Client: The target is a CRM domain-containing protein from unclassified Candidatus Bathyarchaeota, possibly just one domain of it.

Target sequence: MSQVRNDQTLSNEPRKNPKKKRFHRLKRRSSNLKPKIWIGKTGVTDALIEQLNKQLKSDKLVKVKTQKVAIANKDLLEITKIVAVATKSSIVDVRGSTFTLYKPKTSTGNKKSTK

Starting minibinder: SDDEIIEFIRIQMKTFREFLKEEEEEEEEEKEKNEDEEDEDEDELEDFAEYMKFLSEYFSSVSGVSKEEFEELVKKVAS

The two are predicted to dock like this:
């Protein structure tokens, strides 16, 4: 009988994107993101961090574009480190003039408010 | 200064571990488990190793910290 083959109908085939390589999937999602937040000549400000925190809470994965004037004054990698620490988020990708941050929903450290 | 680096590493490892947990939970909820559970364990180790490799390369570029020095700092966080 075709019992094994029928199991193969579970979405037919090689499950085109198995659970493997979760980090690579995350990086691919990052590559497809459009920047939502920009860092300009004022650099990393408290207002920027607040805006980022709100966006990370909503989207979990947020791409930040660093404008040329900001990079000319400070290394992109250093800017990325400063921002990741301030938002308590994970660096997923740093490329060109952008970097992408990930922050999990608050499922463990900050459970849903009971009210 | 070591405290700042340790805190950075702690944040990266913690949030990435949470990412892996969230992905695993969503995958289990979607599927009935295709009996490839053991591959999943090896995938998680590979995912974490790839992330730590990325962090090591990133940190070396930013601070000039060697890979060996980075590994020592990771051990402090893990302890």
């Amino acid at each position: 009988m075709s019992q094994v083959r029928n199991d193969q109908t579970l979405s037919n085939e090689p499950r085109k994107n198995p659970k493997k390589k979760r980090f690579h999937r995350l990086k691919r999602r990052s590559s497809n993101l459009k920047p939502k937040i920009w860092i300009g000549k004022t650099g990393v400000t408290d207002a920027l961090i607040e805006q980022l925190n709100k966006q990370l809470k909503s989207d979990k994965l947020v791409k930040v574009k660093t404008q040329k004037v900001a990079i000319a004054n400070k290394d992109l990698l250093e800017i990325t480190k400063i921002v990741a620490v301030a938002t308590k988020s994970s660096i997923v990708d740093v490329r060109g003039s952008t970097f992408t941050l990930y922050k999990p929903k608050t499922s463990t450290g900050n459970k849903k408010s009971t009210k | 200064s070591d405290d700042e680096i340790i805190e950075f590493i702690r944040i990266q490892m913690k949030t990435f571990r949470e990412f892996l947990k969230e992905e695993e939970e969503e995958e289990e909820e979607e599927k009935e488990k295709n009996e490839d559970e053991e591959d999943e364990d090896e995938d998680e180790l590979e995912d974490f190793a790839e992330y730590m490799k990325f962090l090591s390369e990133y940190f070396s570029s930013v601070s000039g910290v060697s890979k060996e020095e980075f590994e020592e700092l990771v051990k402090k966080v893990a302890s």

Consultant: All structures and binding effects here are computed predictions, not measurements.

Client: Binder Tyr58 hydrogen-bonds to the target's Leu77 and Lys81 backbone and contacts Leu77, Ile91 and Val94. Binder Val62 touches Leu77 and Glu78. What do Tyr58Phe and Val62Ala, both in helix 2, do to affinity?

Consultant: They leave predicted affinity about unchanged, so the start remains the incumbent. Phe58 loses the hydrogen bonds but adds packing against Thr80 and Lys81, which may compensate. Ala62 reaches only Leu77.

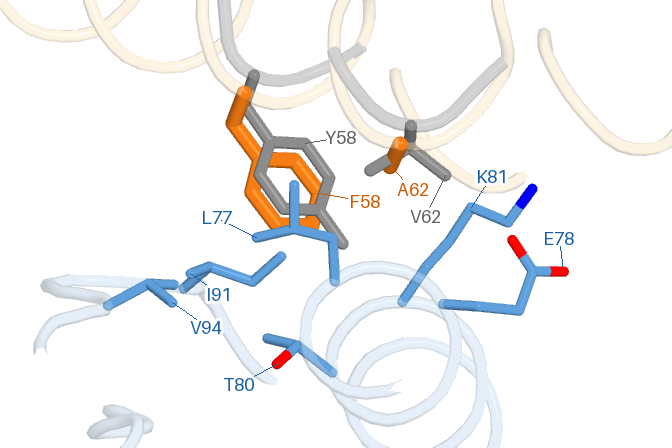
Tyr58Phe and Val62Ala near target Leu77, Lys81 and Ile91, with old side chains gray, new ones orange and target residues blue. Dashes in these pictures mark polar contacts in a single prediction; the discussion ignores those that don't recur across predictions.

Client: Thr15, in helix 1, touches target Ser89 and Pro104 and hydrogen-bonds to Ser90. Asp43 grazes target Lys19, Lys20 and Arg22. Rate Thr15Asn with Asp43Glu: helps, hurts, or neutral?

Consultant: Helps, in the model; this mutant becomes the incumbent. Asn15 keeps the Ser90 bond and adds one to the target's Lys88 backbone, while the longer Glu43 reaches Lys20. Either could explain the gain.

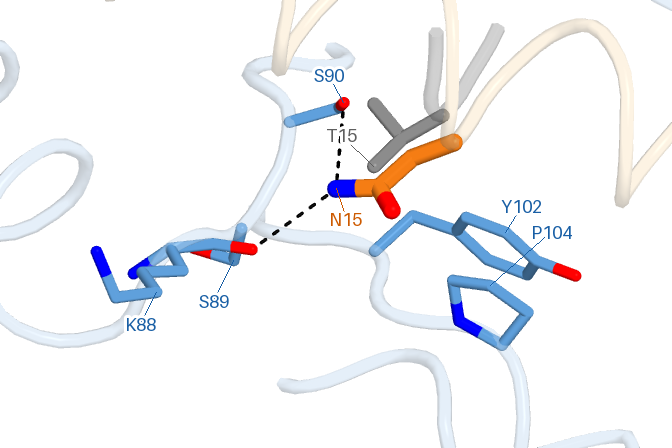
Thr15Asn beside target Lys88, Ser90 and Pro104.

Client: Glu24 skims target Arg22, and Phe54 rests against target Phe23, Ile91, Val92 and Asp93. Would you keep Glu24Pro with Phe54Gln?

Consultant: Predicted binding hardly moves, so the incumbent stays. The binder repositions, with Pro24 against Arg22. Gln54 retains Phe23 and hydrogen-bonds to target Lys27 and the Val92 backbone, perhaps offsetting the lost ring.

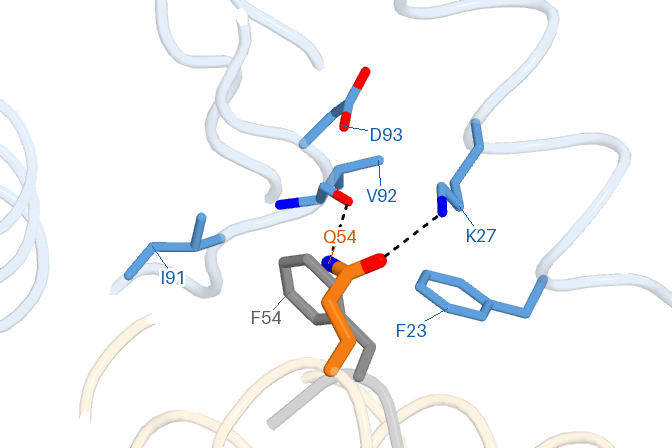
Phe54Gln among target Phe23, Lys27 and Val92.

Client: Phe59 has no steady target contact, and Ser61 brushes target Leu77. Tell me what Phe59Tyr and Ser61Arg do to affinity.

Consultant: They raise predicted affinity, and both carry forward. Tyr59 lies against target Lys81 and hydrogen-bonds to it, while Arg61 leans on Leu77. Both plausibly extend the grip on that target helix.

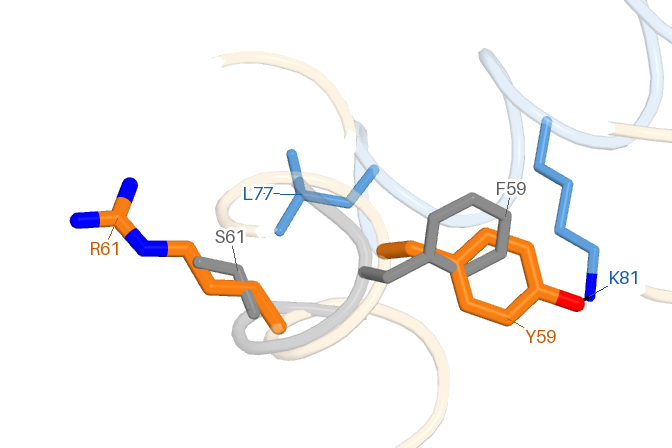
Ser61Arg and Phe59Tyr beside target Leu77 and Lys81.

Client: Asn15 bonds to target Lys88 and Ser90, and Phe16 touches target Phe23. How do you rate Asn15Ile with Phe16Met?

Consultant: The pair hurts predicted binding badly. Met16 still meets Phe23, but Ile15 only packs against target Ser89, Ser90, Tyr102 and Pro104, and the binder shifts. Losing the amide's hydrogen bonds is a likely cause, though Met16 may contribute.

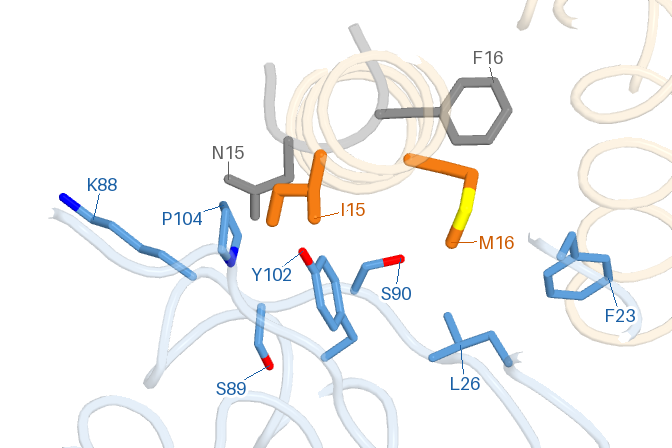
Asn15Ile and Phe16Met near target Phe23, Ser90 and Pro104.

Client: Ile5 has no lasting target contact. Gln12 hydrogen-bonds to the target's Ser89 and Ile91 backbone and, through its own backbone, to Ser90. Keep or drop Ile5Thr with Gln12Asn?

Consultant: Either way; modelled binding is similar, so the incumbent stands. Thr5 stays clear of the target. The shorter Asn12 loses the Ser89 bond but holds the others, apparently enough. Binder Tyr59 also loses its Lys81 bond.

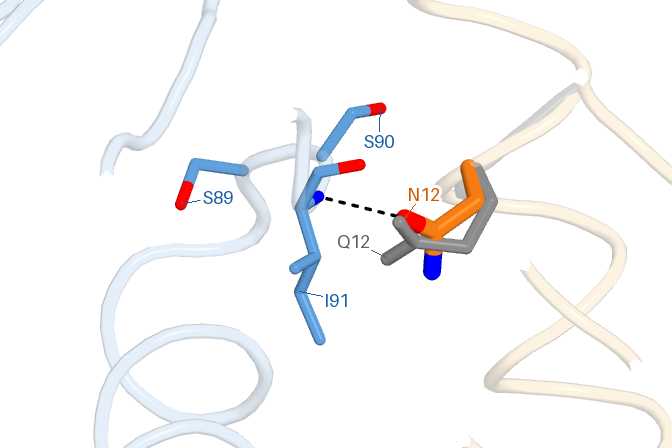
Gln12Asn beside target Ser89, Ser90 and Ile91.

Client: Asn15 bonds to target Lys88 and Ser90, and Tyr59 to target Lys81. What do Asn15Tyr and Tyr59Asp do to affinity?

Consultant: They lower it sharply in the prediction. Tyr15 rests on target Tyr102 and Pro104 without those bonds, Asp59 scarcely reaches Lys81, and the binder moves. The ring may be too bulky and the acid too short.

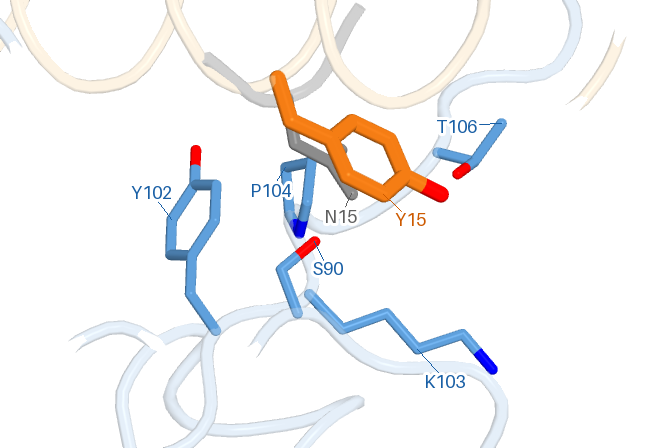
Asn15Tyr near target Ser90, Tyr102 and Pro104, with the old binder laid onto the new pose.

Client: Glu50 forms a salt bridge with target Lys21, and Phe54 covers target Phe23 and the Ile91 strand. Rate Glu50Pro with Phe54Leu.

Consultant: Hurts, by a large predicted margin. Pro50 touches Phe23 but gives up the salt bridge, and Leu54 only grazes the ring's former partners. Proline may also distort helix 2, so the blame is unclear.

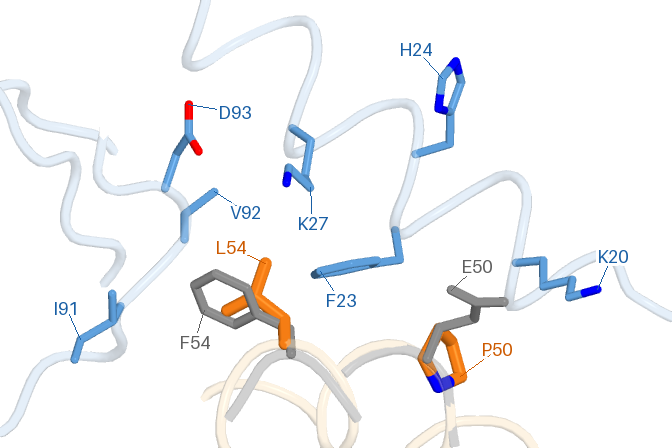
Phe54Leu and Glu50Pro near target Phe23, Ile91 and Val92.

Client: Loop residue Lys33 has no steady target contact. Tyr58 has its backbone bonds and touches target Leu77, Thr80, Ile91 and Val94. Would you keep Lys33Glu with Tyr58Phe?

Consultant: Expected binding barely shifts, so the incumbent remains. Glu33 finds no partner, and Phe58 retains the packing and adds Lys81. Again, the ring seems to matter more than its hydroxyl.

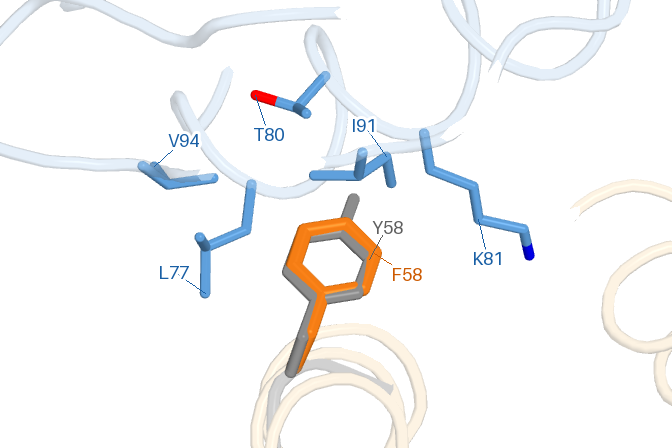
Tyr58Phe among target Leu77, Thr80, Lys81, Ile91 and Val94.

Client: Gln12 bonds along target Ser89 to Ile91, and Phe54 sits against Phe23 and the same strand. What do Gln12Glu and Phe54Met do to affinity?

Consultant: Predicted affinity falls steeply. No reliable bound arrangement emerges, so contacts can't explain it. Glutamate lacks the amide's ability to donate hydrogen bonds to backbone carbonyls, but Met54 could also be responsible.

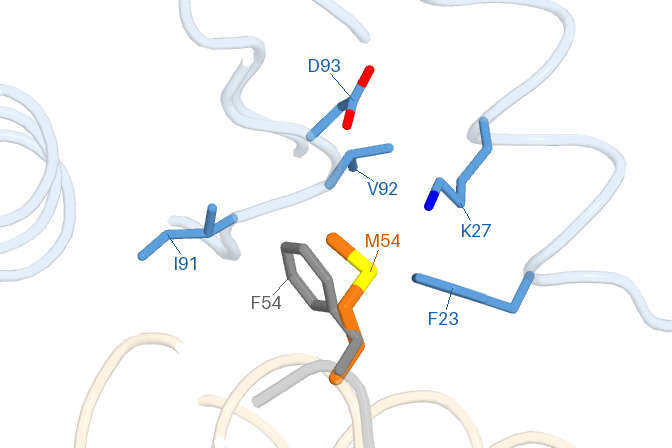
Phe54Met with target Phe23, Ile91 and Val92.

Client: Glu18 touches target Pro104, and Phe19 contacts target Arg22, Leu26 and Tyr102. Does Glu18Lys with Phe19Ile help or hurt?

Consultant: It hurts greatly in the model. Lys18 still touches Pro104, while Ile19 loses Arg22. The smaller side chain may underfill that site, and added positive charge may suit this basic target poorly.

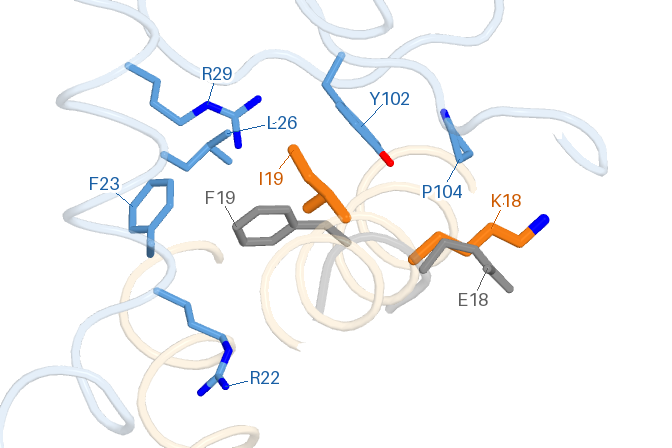
Phe19Ile and Glu18Lys near target Arg22, Leu26, Tyr102 and Pro104.

Client: Gln12 bonds to target Ser89, Ser90 and Ile91, and Glu24 skims target Arg22. Keep or drop Gln12Asn with Glu24Val?

Consultant: Keep it; predicted binding improves, making this mutant the incumbent. Asn12 holds Ser90 and Ile91, and Val24 hardly touches Arg22. Gln12Asn was neutral alongside Ile5Thr, so Val24 may matter, but the contacts don't explain the gain.

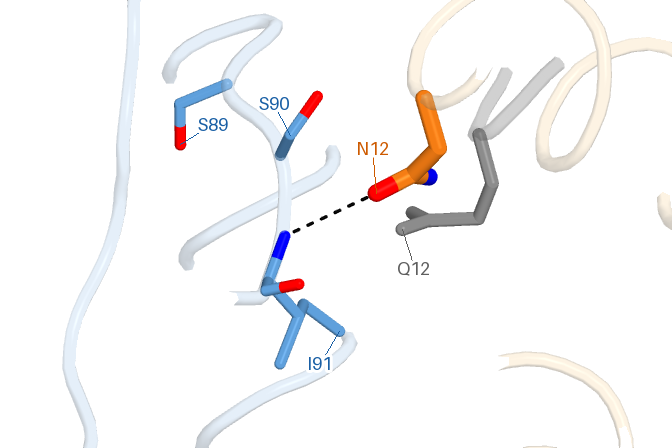
Gln12Asn against target Ser89, Ser90 and Ile91.

Client: Phe16 meets target Phe23, and Tyr58 nestles among target Leu77, Thr80, Lys81, Ile91 and Val94. Tell me what Phe16Tyr and Tyr58His do to affinity.

Consultant: They lower predicted affinity substantially. Tyr16 keeps Phe23, but His58 retains only Leu77. The smaller, more polar ring probably fills this largely hydrophobic site poorly, though it isn't tested alone.

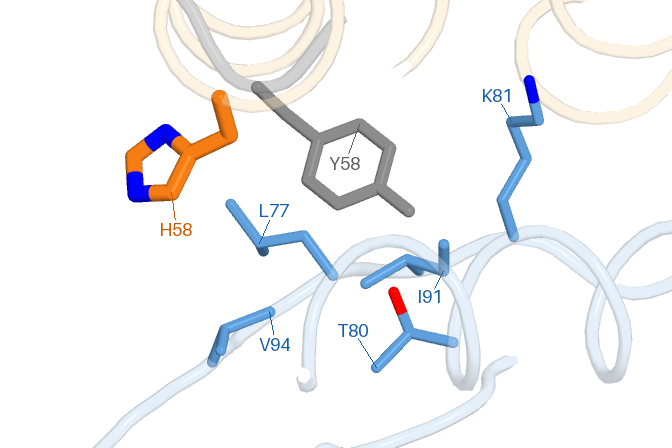
Tyr58His among target Leu77, Lys81, Ile91 and Val94.

Client: Asp47 holds target Arg22 through a salt bridge and a bond to its backbone. Val74, in helix 3, has no steady target contact. Rate Asp47Asn with Val74Ala.

Consultant: Neutral, as modelled; the incumbent stays. Asn47 loses the salt bridge but bonds to the backbone of target Lys20, Arg22 and Phe23, possibly an even trade. Ala74 stays off the target.

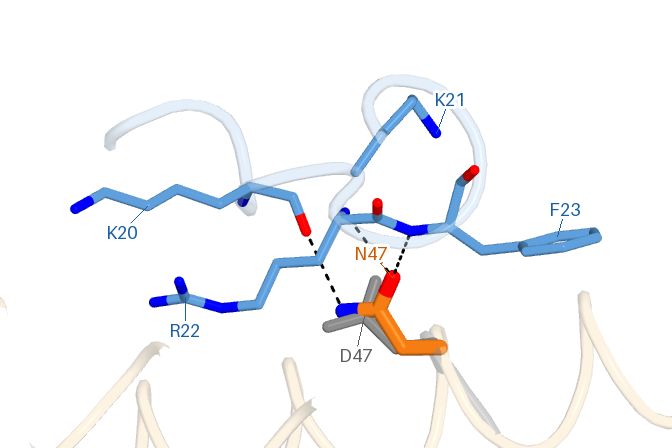
Asp47Asn beside target Lys20, Arg22 and Phe23.

Client: Asn15 bonds to target Lys88 and Ser90, and Asp47 pairs with target Arg22. Would you keep Asn15Ala with Asp47Asn?

Consultant: Drop it; predicted binding suffers. Ala15 touches Ser90 and Pro104 without hydrogen bonds, and binder Asn12 loses Ser90. Asn47 trades its salt bridge for backbone bonds, now to Lys19, Arg22 and Phe23. Either edit may be costly.

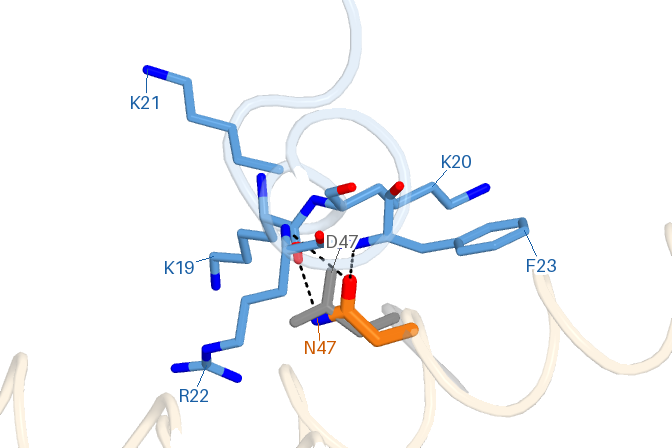
Asp47Asn near target Lys19, Arg22 and Phe23.

Client: Loop residue Asn34 has no steady target contact, and Asp47 has its bridge to target Arg22. What do Asn34Gln and Asp47Asn do to affinity?

Consultant: They lower it in the prediction. Gln34 finds no partner, and Asn47 again bonds to the Lys19, Arg22 and Phe23 backbone. Those bonds may not reliably replace the charge, though the earlier neutral result leaves doubt.

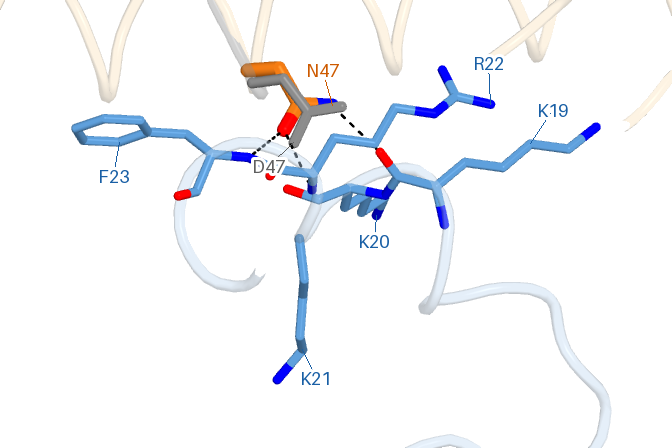
Asp47Asn with target Lys19, Lys20, Arg22 and Phe23.

Client: Which design comes out best?

Consultant: The incumbent, carrying Gln12Asn, Thr15Asn, Glu24Val, Asp43Glu, Phe59Tyr and Ser61Arg. It is predicted to bind far better than the start, with a confidently modelled interface.

Final sequence: SDDEIIEFIRINMKNFREFLKEEVEEEEEEKEKNEDEEDEDEEELEDFAEYMKFLSEYYSRVSGVSKEEFEELVKKVAS

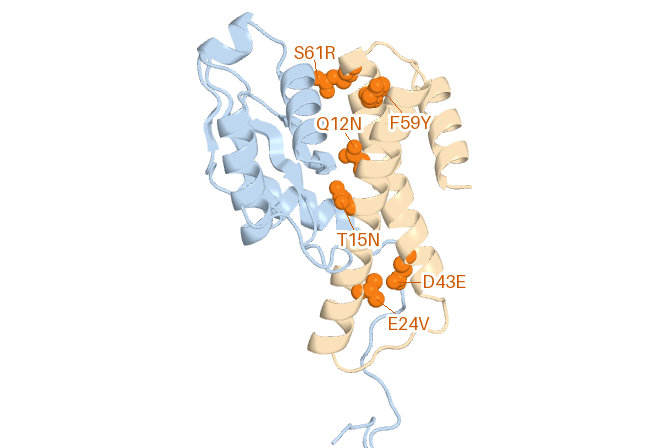
The final complex, with the target pale blue, the binder pale orange and side chains that differ from the start as orange spheres.

Client: What does this target want from a binder?

Consultant: The predictions favor amides at binder positions 12 and 15, hydrogen-bonding along target Lys88 to Ile91. They favor aromatic rings at 19, against target Arg22, Leu26 and Tyr102; at 54, against Phe23 and Ile91, although glutamine is tolerated in one mutant; and at 58, where tyrosine or phenylalanine fits between Leu77 and Val94. Tyr59 and Arg61 together extend contact over target Lys81 and Leu77. Binder acids at 22, 23, 27, 40, 43 and 47 complement target Lys60, Arg22, Arg25 and Arg29.

The predictions disfavor mutants that remove the hydrogen bonding at 15, put aliphatic side chains at 19 or 54, or bring in Glu12, Pro50, His58 or Asp59. Neutralizing Asp47 brings no predicted gain. Because the edits come in pairs, each individual preference remains an inference.